User: A helical tyrosine stands out among the leucines and charged residues of a site on a DUF4404 family protein from Alcaligenaceae. What suits a nanobody there?

Target: MTIVKSDGGIVDACAEQAALLSKRAHKEALSGAALDAEVAALLDGFRQQIGRSGSDVEPEDVTRKLATRLRLYADTLYDEMPEAKEVLLRLAEGVERQEA

Starting nanobody: QVQLQESGGGLVQAGGSLRLSCAASGSNSSAFFRTWYRQAPGKQREWVATMLRLGTKFYASSVEGRFTLSRDNAKNTVYLQMNSLKPEDTAVYYCNLYVDGVQYWGQGTQVTVSS

Predicted complex (target, then binder):
Amino acid sequence: MTIVKSDGGIVDACAEQAALLSKRAHKEALSGAALDAEVAALLDGFRQQIGRSGSDVEPEDVTRKLATRLRLYADTLYDEMPEAKEVLLRLAEGVERQEA
Amino acid sequence: QVQLQESGGGLVQAGGSLRLSCAASGSNSSAFFRTWYRQAPGKQREWVATMLRLGTKFYASSVEGRFTLSRDNAKNTVYLQMNSLKPEDTAVYYCNLYVDGVQYWGQGTQVTVSS
Repeated sequence: MTIVKSDGGIVDACAEQAALLSKRAHKEALSGAALDAEVAALLDGFRQQIGRSGSDVEPEDVTRKLATRLRLYADTLYDEMPEAKEVLLRLAEGVERQEA
Repeated sequence: QVQLQESGGGLVQAGGSLRLSCAASGSNSSAFFRTWYRQAPGKQREWVATMLRLGTKFYASSVEGRFTLSRDNAKNTVYLQMNSLKPEDTAVYYCNLYVDGVQYWGQGTQVTVSS
């Protein structure tokens, strides 16, 4: 039996999911409604994962760490992969709005 | 505290190969991501490649297909395999690691590609 004391890897898992969508968006030139649907679905999944993070982890701390991570990934990629950068920034903004 | 050490640079003919290493040590060495940058004389620093914590890899368009990231988690080391090198790849290559709001940089390793 394992007791989760930190975010339980949620920030890592969500950030990797975001990175995978950003990579796919770049490679497949996803745009418009198809991309909007993927972003919305991923944000909904993030909200569910953050909400299940256990009593030792404040949802707002996980949200802040995730948004920070996504913006950092976007800064790393922004000059070379504009589609990936845009996806990461949209996901970061969406995560931040979940606190409101 | 985290310390980064790049190695593997050198002089190589165009078309040749080098493997760069970035070894991390210290109490915060498990990183969110590990990134390679390069800087040629008189130019701005250029992003080259990033490996995320769980292994997802991104490459600059100028190196994709020629450079490959890998890692050895037991040694806390990330590698950049550079194949089909061109004179344009000549630069000092830097490893960067980001942990908890702090960036750590290595000292750089020189790569020189001659025609």

Reply: The structures and binding effects are all model predictions, so experiments might show something different. Numbering runs sequentially along each chain, and every change is in the binder.

User: In CDR1, F33 rests against target L72 and Y73, and in CDR2, L54 meets target D12 and E16. What do F33W and L54R do?

Reply: The variant scores below the start. It has no reliable pose, and neither change can be blamed alone.

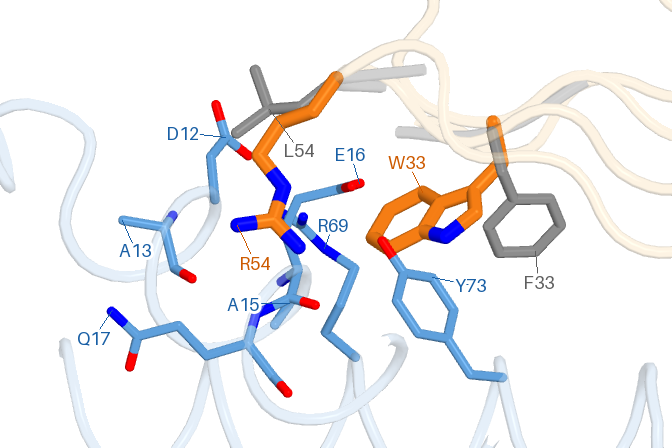
F33W and L54R on the earlier pose near target D12, E16 and Y73, with old side chains gray, new ones orange and target residues blue. Here and below, any dashes link polar atoms that lie close in one sampled model; only those that persist from model to model count as bonds in the text.

User: And L54R with Y59N, where Y59 only grazes target M81?

Reply: Predicted affinity falls, again without a dependable pose. Both variants share L54R, making it a suspect, though it isn't isolated.

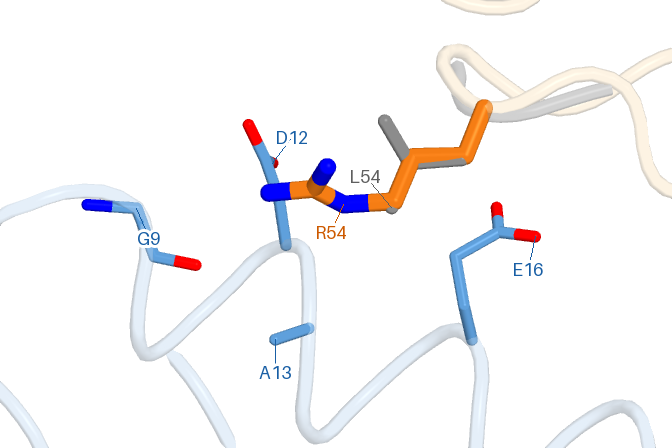
L54R on the earlier pose, near target D12 and E16.

User: F32 lies against target R69, and R53 forms a salt bridge with target D12. How about F32T with R53K?

Reply: This scores above the start and becomes the running best. Lysine keeps the salt bridge, while T32 makes no steady contact here. The ring seems dispensable, but either change could supply the gain.

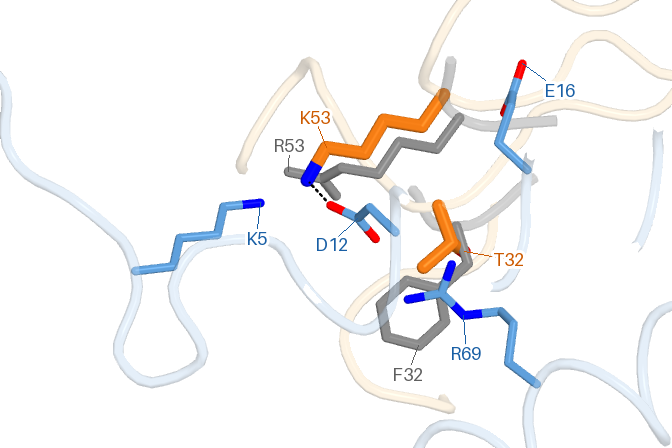
F32T and R53K with target D12 and R69.

User: Y98 in CDR3 touches target L72. What about Y98I?

Reply: It scores below the running best. Isoleucine still reaches L72, while binder T56 loses contact with target L20; the cause is unclear.

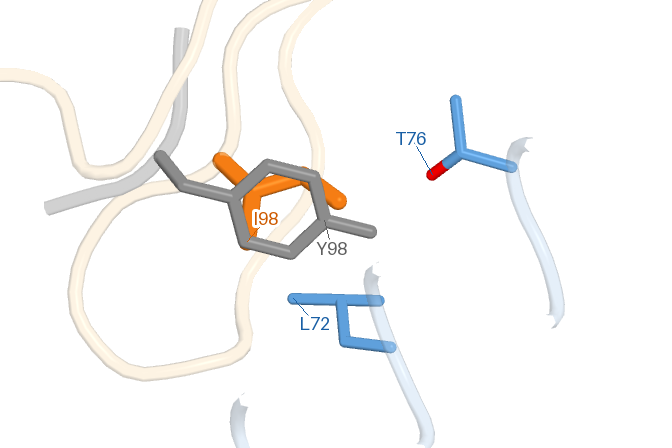
Y98I beside target L72 and T76.

User: F33 now contacts target L72, Y73 and T76. What does F33L do?

Reply: Predicted affinity rises, and L33 is carried forward. Leucine keeps L72 and Y73, perhaps fitting this hydrophobic patch more comfortably than a rigid ring.

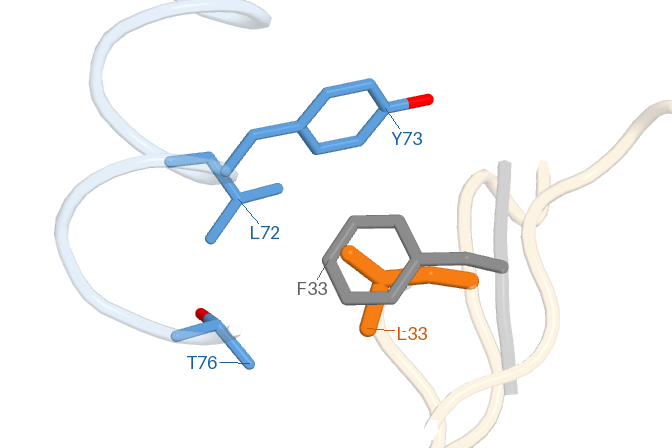
F33L with target L72, Y73 and T76.

User: Suppose L54N, at target D12 and E16, accompanies F58S, whose ring spans target A19, K23 and L77?

Reply: The pair scores far below the running best and cannot be placed confidently. Two hydrophobic side chains turn polar, plausibly costing packing.

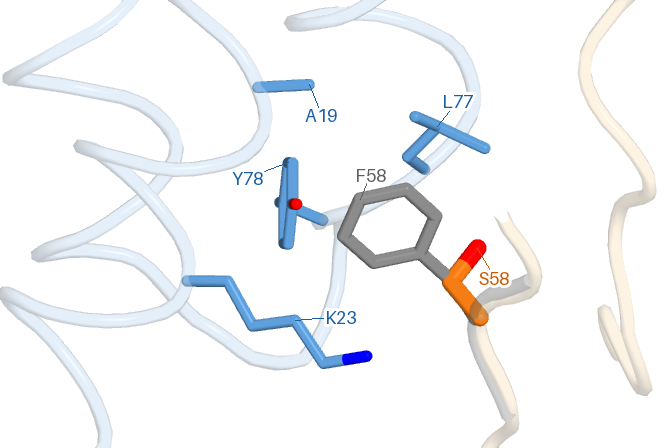
F58S on the earlier pose, near target A19, K23 and L77.

User: T50 just brushes target T76. And T50F?

Reply: Predicted affinity is about level, so T50 stays. The ring reaches target T76 and L77, and binder W47 gains a hydrogen bond to the T76 backbone, so extra contacts need not bring improvement.

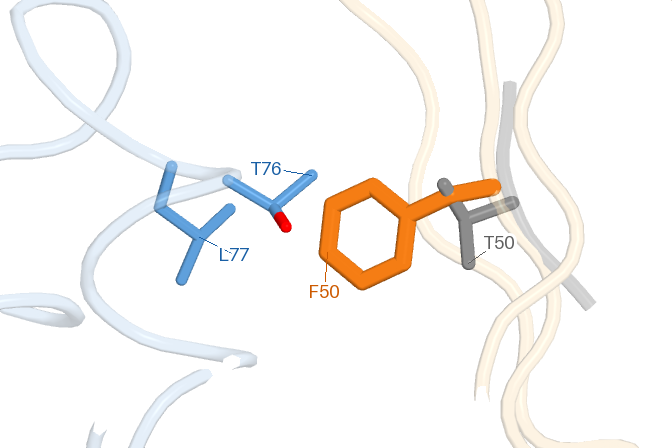
T50F beside target T76 and L77.

User: What of L33A, where leucine sits against target L72 and Y73?

Reply: Predicted affinity falls. Alanine has no steady contact and is probably too short for the patch. Elsewhere, binder Y98 gains a hydrogen bond to target D75, and binder T56 loses its backbone bond to target E16.

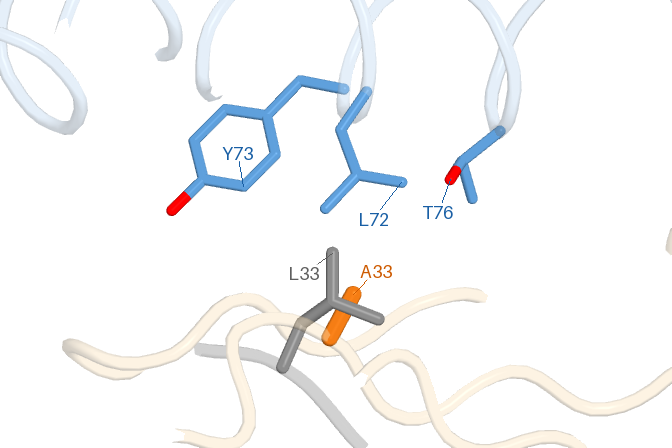
L33A with target L72, Y73 and T76.

User: L54 still leans on target D12 and E16. How does L54H fare?

Reply: It scores far below the running best, with no trustworthy pose. As a lone change, it shows that position 54 is sensitive, possibly because a flat, polar ring cannot pack like leucine.

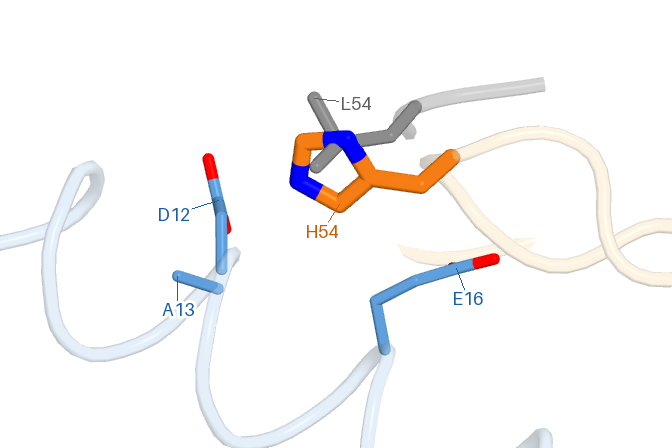
L54H near target D12, A13 and E16.

User: K57 hydrogen-bonds through its backbone to target K23. What follows from K57T?

Reply: The variant scores above the running best and replaces it. The backbone bond persists, and removing a positive charge near K23 may ease repulsion.

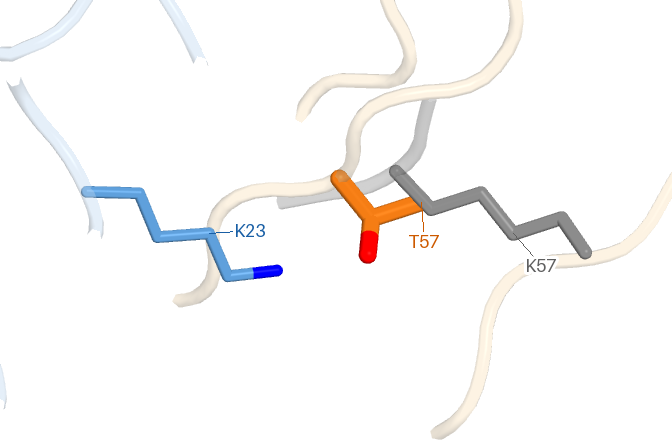
K57T beside target K23.

User: And L54V? Here leucine touches target D12 and E16, with a backbone hydrogen bond to E16.

Reply: Predicted affinity falls steeply. Valine contacts target D12, A15 and E16, but the backbone bond disappears, as does binder T56's bond to E16. Branching nearer the backbone may shift the loop, so being hydrophobic appears insufficient.

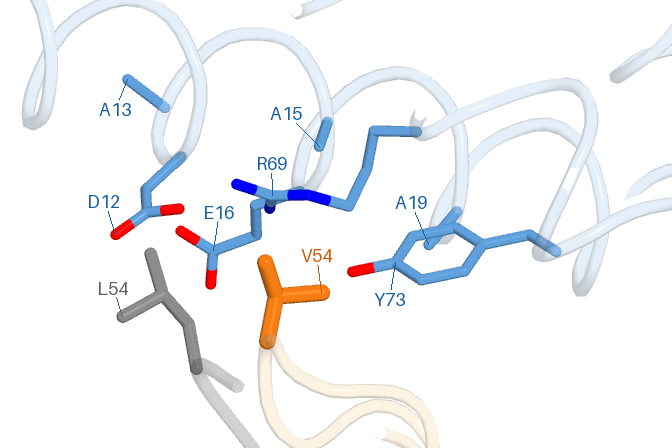
L54V among target D12, A15 and E16.

User: What if L33N, at target L72 and Y73, joins L54H, at target D12 and E16?

Reply: Together they score far below the running best, and the pose is uncertain. L54H already does comparable harm alone, leaving asparagine's share unknown.

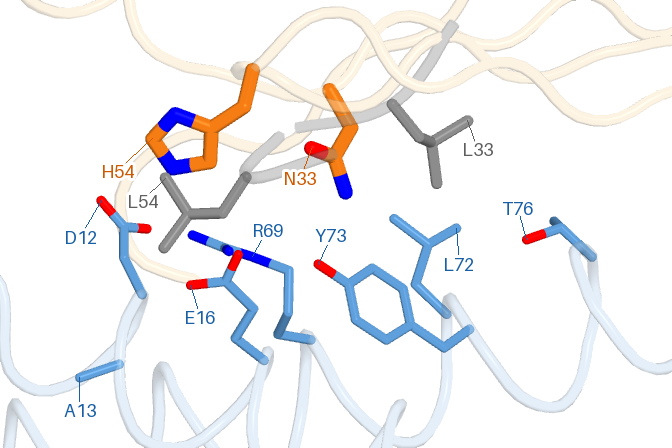
L33N and L54H with target D12, E16, L72 and Y73.

User: G55 skims target E16, while F58 covers target A19, K23, L77 and M81. How do G55Y and F58L do?

Reply: Predicted affinity falls. Y55 finds no steady partner, and L58 retains only K23. Lost ring coverage is a plausible cause, though replacing a flexible glycine could also matter.

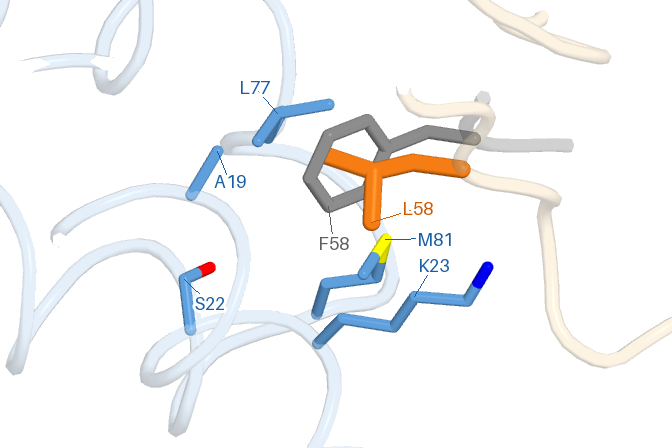
F58L with target A19, K23, L77 and M81.

User: T57 has its backbone bond to target K23, and Y98 meets target L72. What about T57D with Y98M?

Reply: The variant roughly ties the running best and isn't kept. Both contacts survive, and aspartate adds a salt bridge to K23. That bridge may be worth little, or the changes may offset each other.

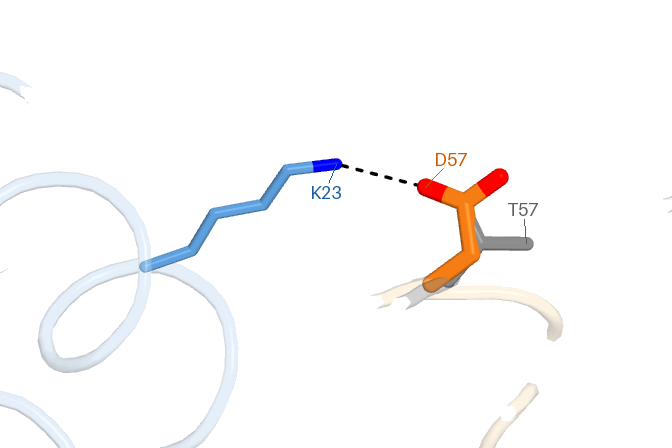
T57D beside target K23.

User: T56 hydrogen-bonds to target E16 and touches A19. What happens with T56N plus T57Y, at the K23 contact?

Reply: There is a large fall in predicted affinity. Both hydrogen bonds remain, but N56 touches target L20 instead of A19, and binder T50 loses target T76. The larger side chains may reseat the loop.

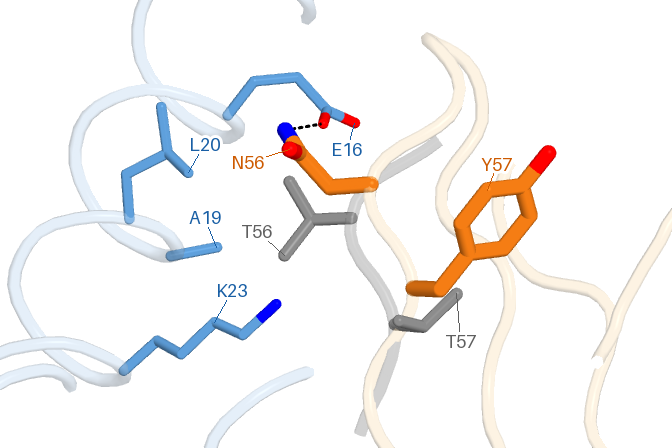
T56N and T57Y with target E16, A19, L20 and K23.

User: V102 and Q103 in CDR3 have no steady target contact. And V102Q with Q103H?

Reply: Predicted affinity rises, and both are carried forward. Neither new residue engages the target steadily. Binder T57 gains a hydrogen bond to target K23, but the contacts don't explain how.

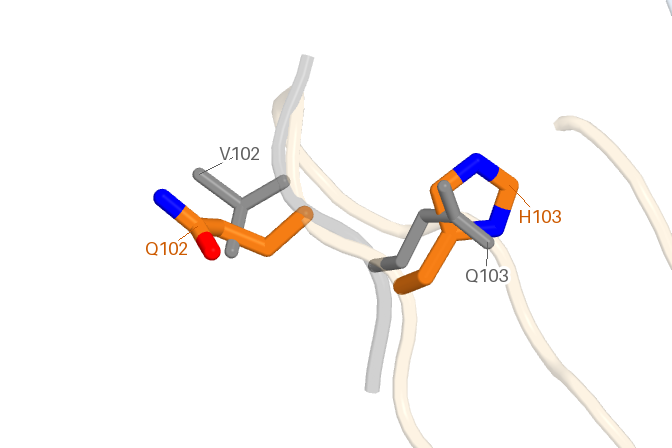
V102Q and Q103H, with no target residue close enough to draw.

User: What does L54A do where leucine meets target D12 and E16?

Reply: It scores far below the running best and yields no convincing pose. A methyl group probably cannot cover the carbon portions of those acidic residues as leucine does.

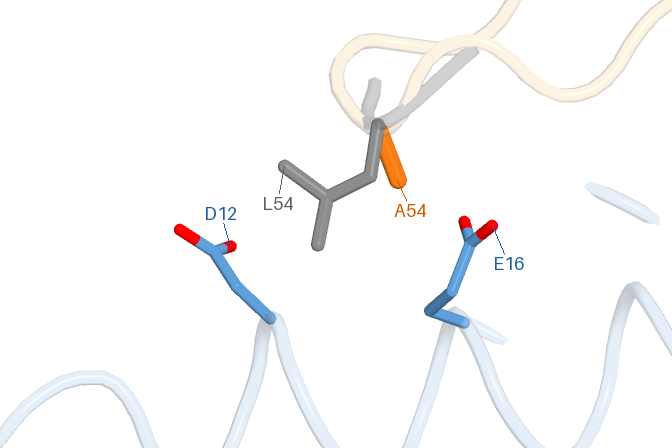
L54A on the earlier pose, near target D12 and E16.

User: N28 in CDR1 lacks a steady target partner. How about N28I?

Reply: Predicted affinity is essentially unchanged, so N28 stays. Isoleucine finds no partner either. Binder F58 gains contact with target A19, while binder T57 loses a hydrogen bond to target K23.

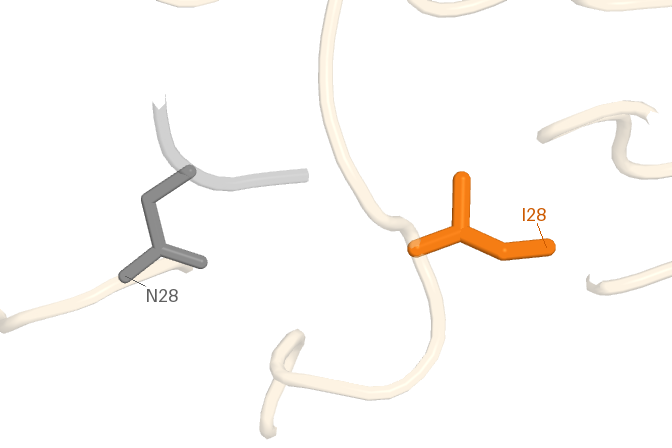
N28I, with the old binder laid onto the new pose and no target residue close enough to draw.

User: Which design is best overall?

Reply: The one carrying F32T, F33L, R53K, K57T, V102Q and Q103H. It scores far above the start, with a moderately confident predicted interface.

Final nanobody: QVQLQESGGGLVQAGGSLRLSCAASGSNSSATLRTWYRQAPGKQREWVATMLKLGTTFYASSVEGRFTLSRDNAKNTVYLQMNSLKPEDTAVYYCNLYVDGQHYWGQGTQVTVSS

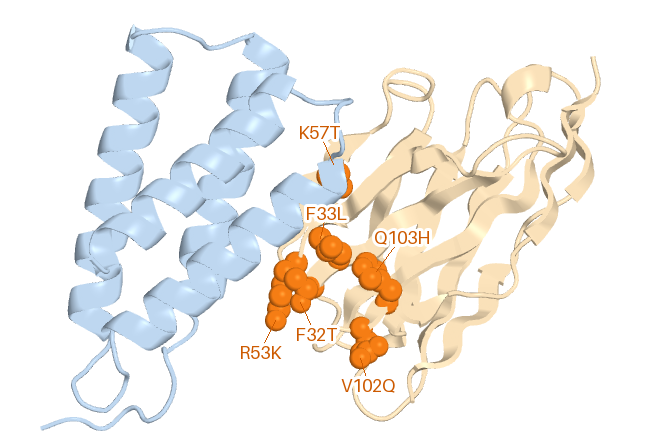
The final complex, with the target pale blue, the binder pale orange and side chains that differ from the start as orange spheres.

User: So what does this target want from a binder?

Reply: The predictions favor an interface carried largely by CDR2. The clearest preference is leucine at 54, against target D12 and E16, where histidine, valine and alanine each cost heavily. Around it, the favored design has a positive K53 paired with target D12, T56 hydrogen-bonding to target E16, threonine rather than lysine at 57 beside target K23, and an aromatic F58 across K23 and L77. Support for 53, 56 and 58 is less direct, since they change only in pairs.

At target L72 and Y73, the predictions prefer a medium hydrophobic leucine at 33 to phenylalanine or alanine, and tyrosine at 98 to isoleucine. Binder W47 adds framework contact with target Y78, E80 and M81, though it is never varied. Extra bulk at 50 brings no predicted benefit. The predictions argue against shrinking 58, enlarging 56 and 57 together and, above all, replacing L54 with any of the residues tried.